# Mutating a minibinder against a lipoyl-binding domain-containing protein

The target is a lipoyl-binding domain-containing protein from Planctomycetota.

Target sequence, possibly a single domain: MNNVPHTAAPPVDDRAVLRLVSADEQATVATVPGTDYALRFAPSPDPSSLVESIGRRVTGRIEGRALRLHRASAGGRFIEPADGHPRIVQGTVAAIDGVANRVLLRAVVPMWLTVHEGQSATAFKVGDMLNCYVESGMAFVRCE

Starting minibinder: QDESDFEKLDRLYEEFEAALSYEDENGNLQLASASSAPANSNISEDEYQQFMQRMYAFLDKLEQ

A model of the two together, with the target as the first chain:
């Protein structure tokens, strides 16, 4: 009997709704509706499957790796840069997955951040405000 | 002796928070960002951009 959680998350919604701008072998680019954010993600493993959705809203999960997480003394939810691949993200912890060693961060959009081996996701708690350095190449994994 | 990359990241975060924090109108401490950079911050836009470029260059180096 495998007790490892399925890919389905706890009742916390981990999906982001984006507007797809482009998808090719170099990158997937999408905007966050209602904001000035234009996020550059790693290329989809199948970019041709996204072509029909260019210009439309798409729903999926954002996944990345955190090089370092810090409890923030100052508030704010943001992604830096606002136009390009994310490098710094700040938001609140919405969920912790200790088995996969990742946190669900509610920044401008929700994202799963796998924590580098030098830290542990379970060192944080739901509600913590975190500032995170993230590796380039965050993925957008379409679910609809 | 040698400062590890993670100790450098921790120090850069402390510099980031110290340089770019401001109090909002309710007295709550907030961290400035490009999408929310406040006109009432003591940090000029030029200083903000210089700081961010330094952080990005360091992060790029770590990924090589």

All structures and binding effects here come from a computer model, and none has been measured.

## 1. Q30Y

Q30, on the binder's second strand, rests against target G75 and hydrogen-bonds to the backbone of G76. Is the binder predicted to attach better after Q30Y?

No, about as before. Tyrosine still lies against G75 but gives up the hydrogen bond, which suggests that this bond adds little. The starting sequence remains the template, the best design so far and the base for the next mutation.

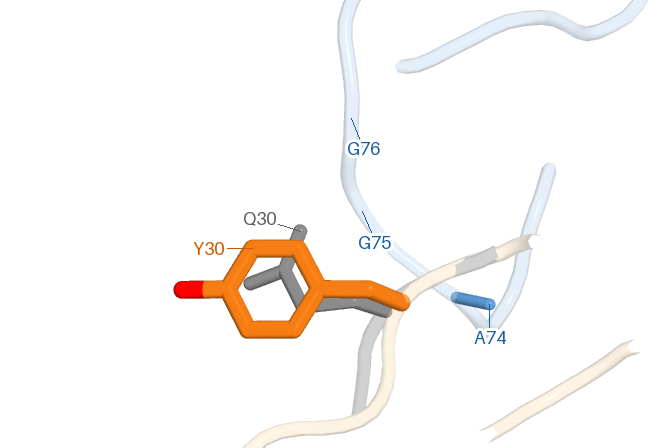
Q30Y beside target A74, G75 and G76, with the old side chain in gray, the new one in orange and target residues in blue. Dashes in these pictures mark polar contacts in a single prediction; only those that persist from model to model count as bonds in the text.

## 2. A34R

A34 sits in a binder loop, where its backbone hydrogen-bonds to target E80. Does A34R make a better binder in the model?

No, a worse one. The backbone bond survives, but arginine forms no salt bridge with E80 despite their opposite charges. The contacts don't explain the drop, though a long side chain may be awkward to fit here.

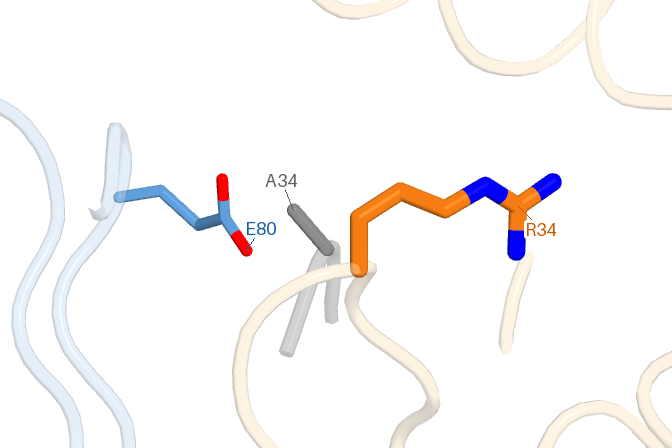
A34R next to target E80.

## 3. E63R

Near the end of the binder's second helix, E63 forms a salt bridge with target R87, touches E135 and S136, and hydrogen-bonds to the side chain and backbone of S136. Does E63R improve predicted affinity?

No, it drops sharply. Arginine keeps touching E135 and bonds to the backbone of target V134, but it puts a positive charge close to R87. Binder Y56 also loses contact with target P81, as does binder L59 with R87. Charge repulsion probably unsettles this stretch of helix.

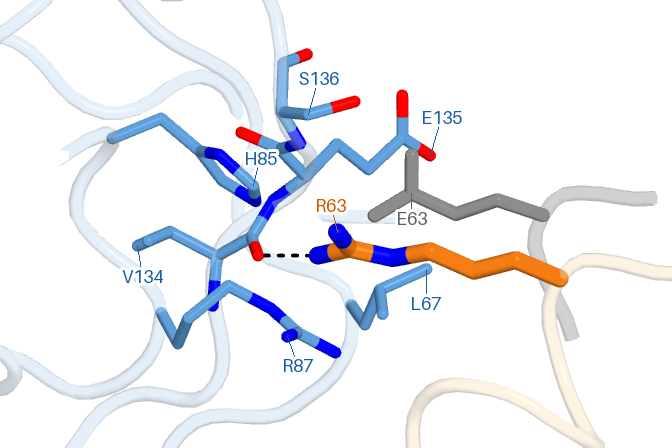
E63R among target residues including R87, V134, E135 and S136.

## 4. M55T

M55, in the binder's second helix, lies against target I88 and Y133. Does the modelled binder hold on better after M55T?

Yes, it does. The shorter threonine touches only Y133, while binder M52 moves from target E80 to I88, and binder E17 loses its packing against target S73. The gain may come from giving M52 a hydrophobic partner in place of a charged one. M55T joins the template.

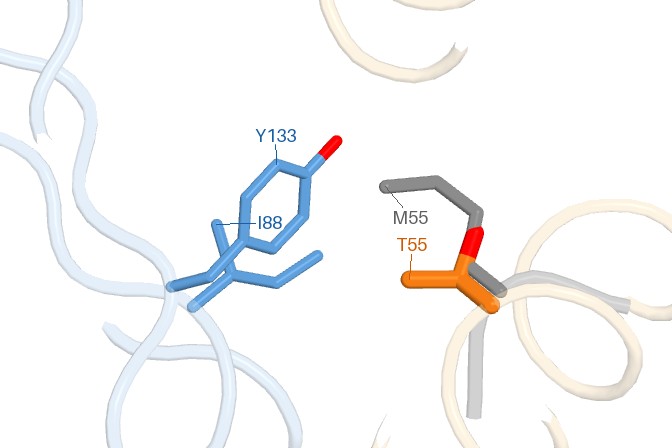
M55T with target I88 and Y133.

## 5. S35K

The binder's loop residue S35 touches target Y37 and hydrogen-bonds to it. Is S35K expected to make a better binder?

No, it's much the same. Lysine stays against Y37 and trades the hydrogen bond for a salt bridge with target D36, while binder E17 regains its packing on target S73. A charge pair must compete with water, which may be why the trade earns nothing. The template keeps S35.

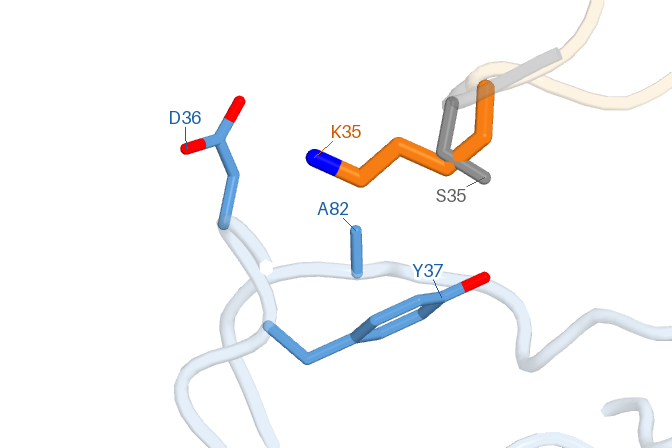
S35K near target D36, Y37 and A82.

## 6. Y56S

Y56, on the binder's second helix, leans on target P81 and R87. Does computed affinity rise with Y56S?

No, it falls. Serine hardly reaches R87 and leaves P81 behind. Other contacts appear, including binder Y48 and M52 against target E80, but they apparently cannot replace the broad surface that an aromatic ring offers to proline and arginine.

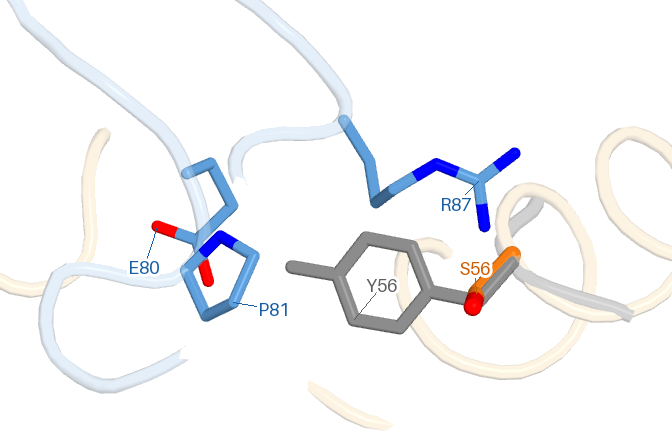
Y56S facing target E80, P81 and R87.

## 7. E63L

In the current template, binder E63 still pairs with target R87, touches E135 and hydrogen-bonds to S136. Is attachment predicted to be better after E63L?

No, it is far weaker. Leucine abandons those partners and touches target L67. Further along the helix, binder M52 and T55 lose their contacts with target I88 and Y133. A greasy side chain seems to suit this polar patch poorly, and may shift the helix as it settles against a different neighbor.

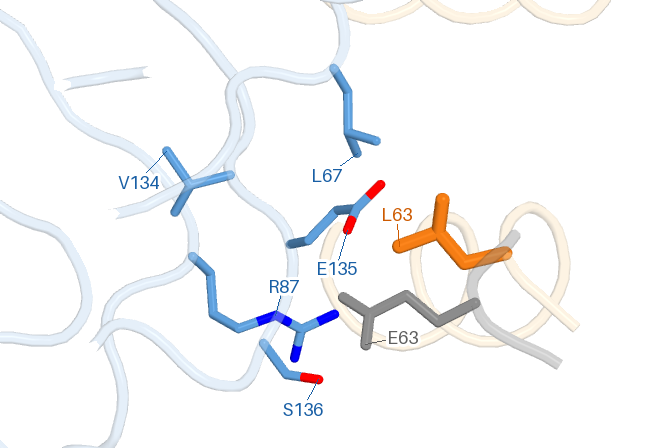
E63L with target L67, R87, V134, E135 and S136.

## 8. L59F

L59, also in the binder's second helix, nestles against target R87 and Y133. Does L59F give a better binder in the model?

No, a worse one. Phenylalanine keeps both partners and adds target L67 and I88, yet binder T55 comes away from Y133 and binder S35 stops packing against target Y37. The likely trouble is crowding: a larger residue can touch more of the target while spoiling the fit elsewhere.

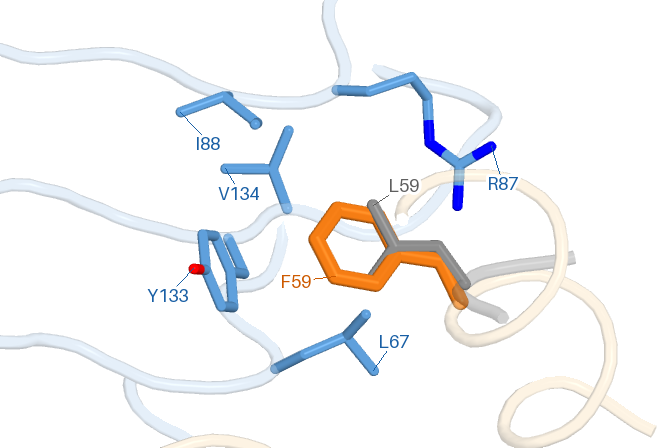
L59F surrounded by target L67, R87, I88, Y133 and V134.

## 9. S33T

S33, in the binder's loop, contacts target F78 and E80. Does S33T improve the expected affinity?

No, it holds steady. Threonine keeps F78 but not E80, and binder S35 loses its hold on target Y37. Those lost contacts appear to matter little, and the template stays as it is.

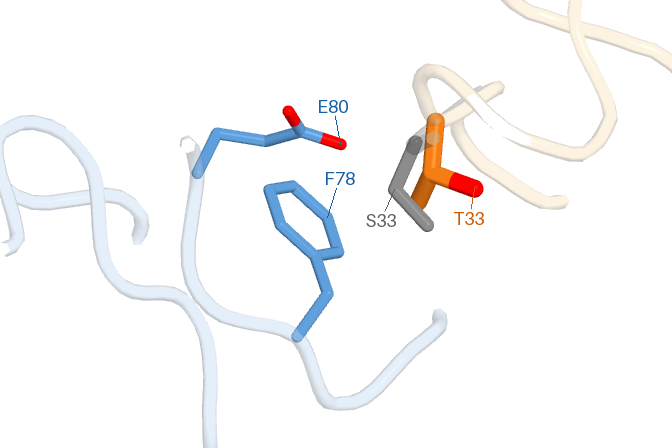
S33T beside target F78 and E80.

## 10. E63N

Binder E63 offers a negative charge to target R87 and hydrogen bonds to S136. With the shorter, neutral side chain of E63N, is the binder predicted to attach better?

No, about as before. Asparagine only grazes S136, so the salt bridge and hydrogen bonds vanish at no clear cost. This suggests that arginine and leucine do their damage through what they introduce, more than through the removal of glutamate.

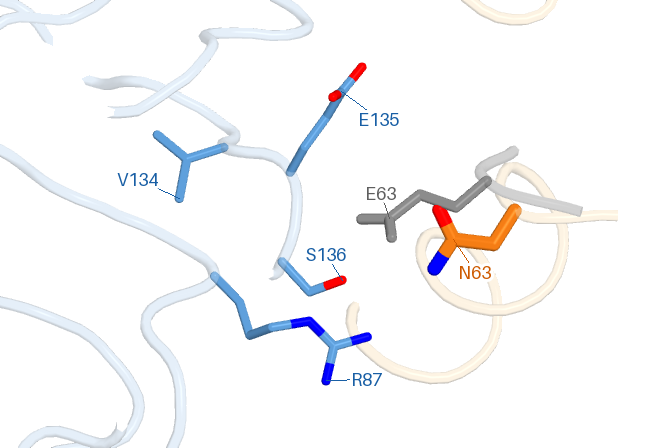
E63N near target R87, V134, E135 and S136.

## 11. S35Q

Back in the binder's loop, S35 rests on target Y37 and shares a hydrogen bond with it. Does S35Q make the modelled binder any better?

No, it's no different. Glutamine touches Y37 and reaches target A82, without the hydrogen bond. Serine, lysine and glutamine all fare alike, so the position seems tolerant of polar side chains of varied length.

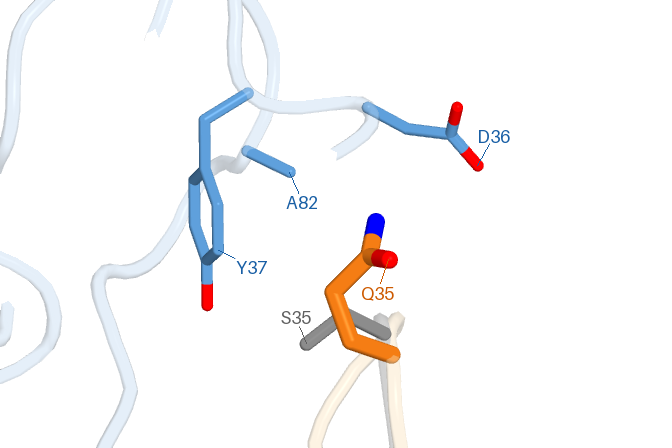
S35Q alongside target D36, Y37 and A82.

## 12. L9G

L9, on the binder's first helix, packs against target R68 and Y133. Does predicted affinity improve with L9G?

No, it falls steeply. Glycine makes only glancing contact with target H70 and Y133. Binder Y13 loses its packing on Y133, and binder E63 loses its salt bridge to target R87. Removing leucine probably leaves a hole in the interface, and glycine's flexibility may also weaken the helix.

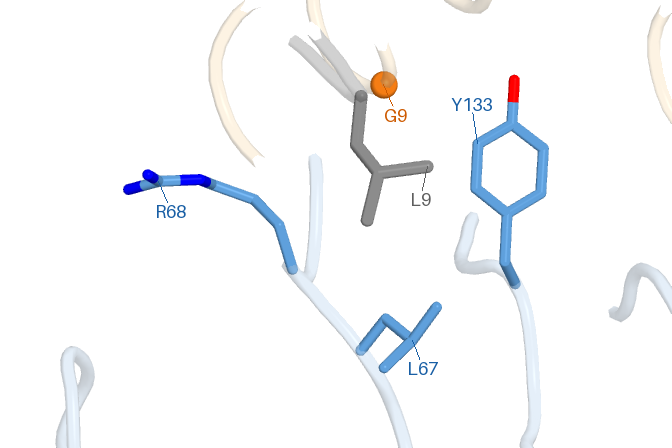
L9G opposite target L67, R68 and Y133.

## 13. E63Q

E63Q keeps the shape of the binder glutamate that meets target R87, E135 and S136, but removes its charge. Is the binder expected to grip better?

No, about as well as before. Glutamine hydrogen-bonds to R87 and preserves the contacts with E135 and S136. As with asparagine, a neutral polar side chain appears to be enough. The template retains E63.

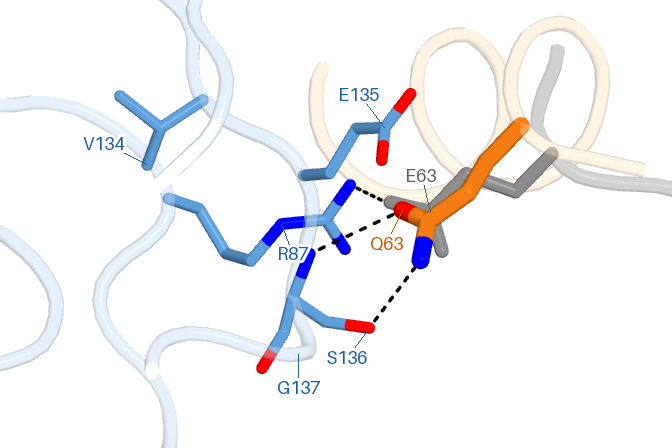
E63Q among target residues including R87, E135 and S136.

## 14. L59W

L59W puts the largest side chain where the binder's leucine meets target R87 and Y133. Does the model see a better binder?

No, a far worse one. Tryptophan adds contacts with target L67 and V134, but binder Y13 loses both its packing and its backbone hydrogen bond with Y133. The penalty grows from phenylalanine to tryptophan, which supports the idea that space here is limited.

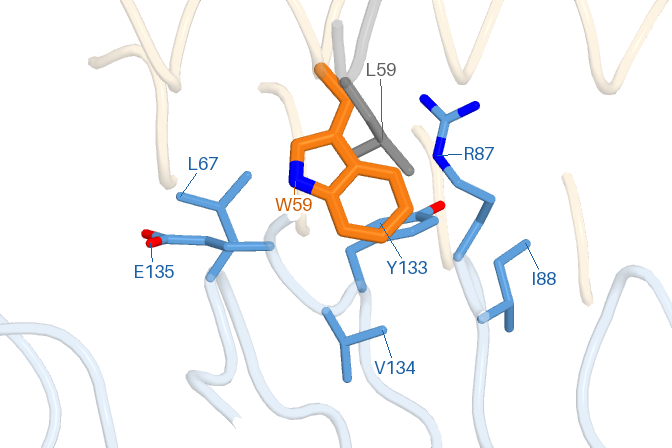
L59W with nearby target residues including L67, R87, Y133 and V134.

## 15. A34S

The binder's A34 holds target E80 through a backbone hydrogen bond alone. After A34S, is the binder predicted to attach better?

Yes, it is. Serine keeps that bond and adds one from its hydroxyl to E80, while binder Y13 gains contact with target A72. A small hydrogen-bond donor seems well placed to meet the carboxylate, which the much longer arginine side chain does not engage. The template now carries A34S as well as M55T.

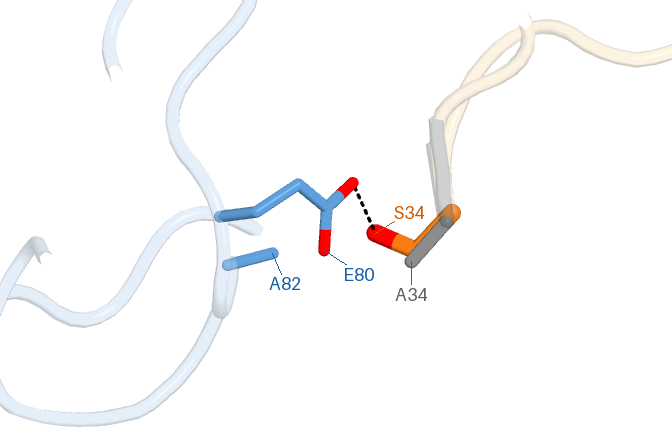
A34S next to target E80 and A82.

## 16. F6Y

F6, early in the binder's first helix, lies against target R68. Does F6Y raise the computed affinity?

No, it stays level. Tyrosine keeps R68, and both touches and hydrogen-bonds to target H116. The new bond may simply replace ones that these groups would make with water. F6 stays in the template.

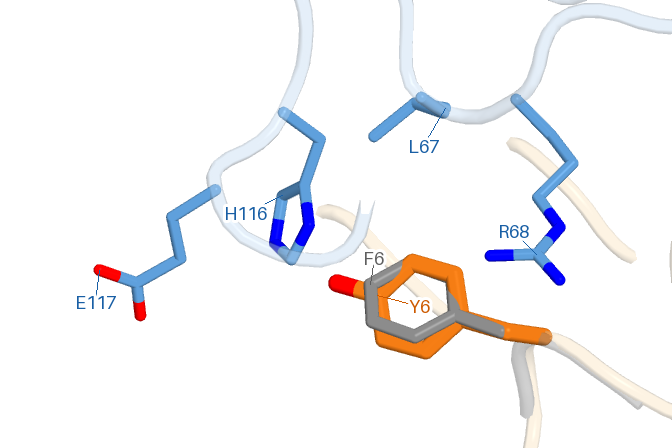
F6Y near target L67, R68, H116 and E117.

## 17. E17Q

E17, in the binder's first helix, sits against target S73 and hydrogen-bonds to its side chain and to the backbones of S73 and A74. Does E17Q make a better binder in the prediction?

No, an equivalent one. Glutamine keeps the bonds to S73 but not to A74, and a little nearby packing is lost. The negative charge seems dispensable when an amide can still bond to this target loop.

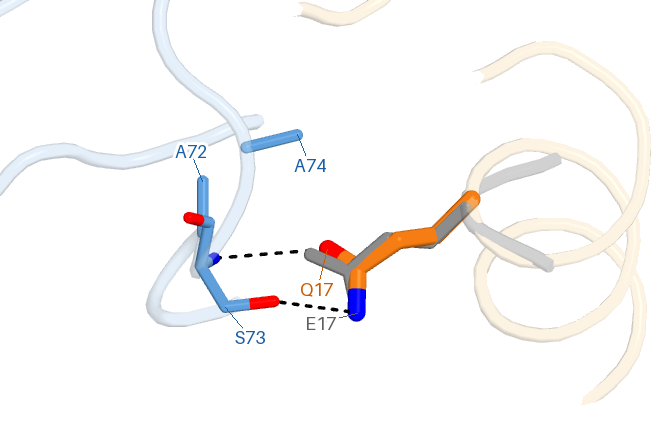
E17Q beside target A72, S73 and A74.

## 18. L9E

L9E places a negative charge where the binder's leucine rests on target R68 and Y133. Does predicted affinity improve?

No, it drops greatly. The model cannot place this binder on the target with confidence, so there are no reliable new contacts to read. Together with the glycine result, this suggests that the position needs hydrophobic bulk, even with the positive R68 close by.

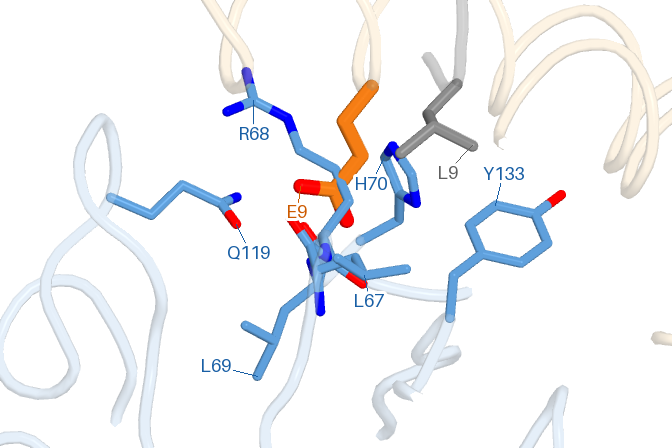
L9E laid onto the template's pose, near target residues including R68, H70 and Y133.

## 19. D10E

D10, on the binder's first helix, forms a salt bridge with target R68 and a hydrogen bond with H70. Does the modelled binder attach better after D10E?

No, less well. Glutamate keeps the salt bridge but loses the bond to H70, and packing shifts elsewhere, with binder L12 meeting target Y133 as binder T55 leaves it. Aspartate's shorter reach probably lets it serve R68 and H70 together.

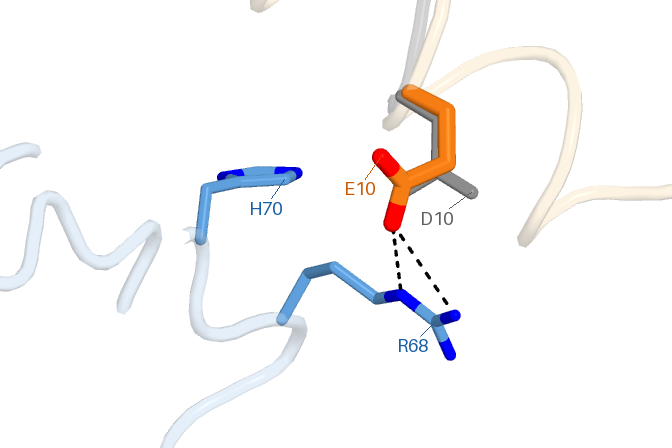
D10E with target R68 and H70.

## The final design and what the target wants

The best design overall is design 15, which carries M55T and A34S. It is predicted to bind far better than the starting minibinder, and the model is confident in its interface.

Final sequence: QDESDFEKLDRLYEEFEAALSYEDENGNLQLASSSSAPANSNISEDEYQQFMQRTYAFLDKLEQ

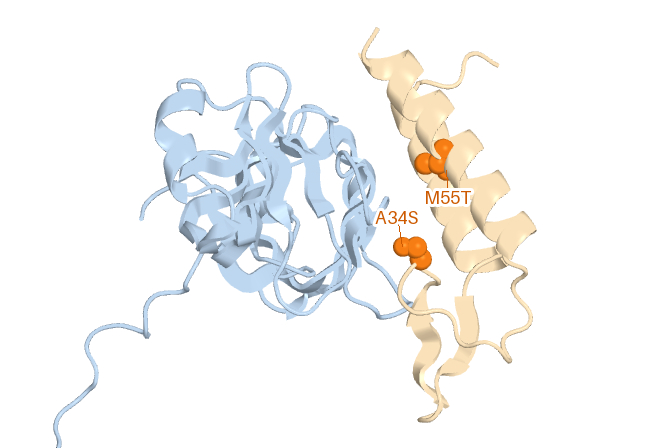
The whole final complex, with the target in pale blue, the binder in pale orange and the side chains changed by A34S and M55T as orange spheres.

The predictions favor well-fitted packing around target Y133, R68 and R87. That means leucine at binder positions 9 and 59, an aromatic ring at 56 against target P81 and R87, and threonine over methionine at 55, with binder M52 covering target I88. Binder Y13, F16 and D60, and the backbone bonds from binder L29 and L31 to target G75, also belong to the modelled interface, but no mutation tests them.

Among polar contacts, the predictions favor short side chains: aspartate at binder position 10 for target R68 and H70, and serine at 34 for target E80. Binder position 63 accepts glutamate, glutamine or asparagine, and positions 6, 17, 30, 33 and 35 tolerate the substitutions tried without gaining from them.

To preserve predicted binding, the binder should avoid glycine or glutamate at 9, a longer acid at 10, arginine at 34, serine at 56, bulky aromatics at 59, and a positive or greasy side chain at 63.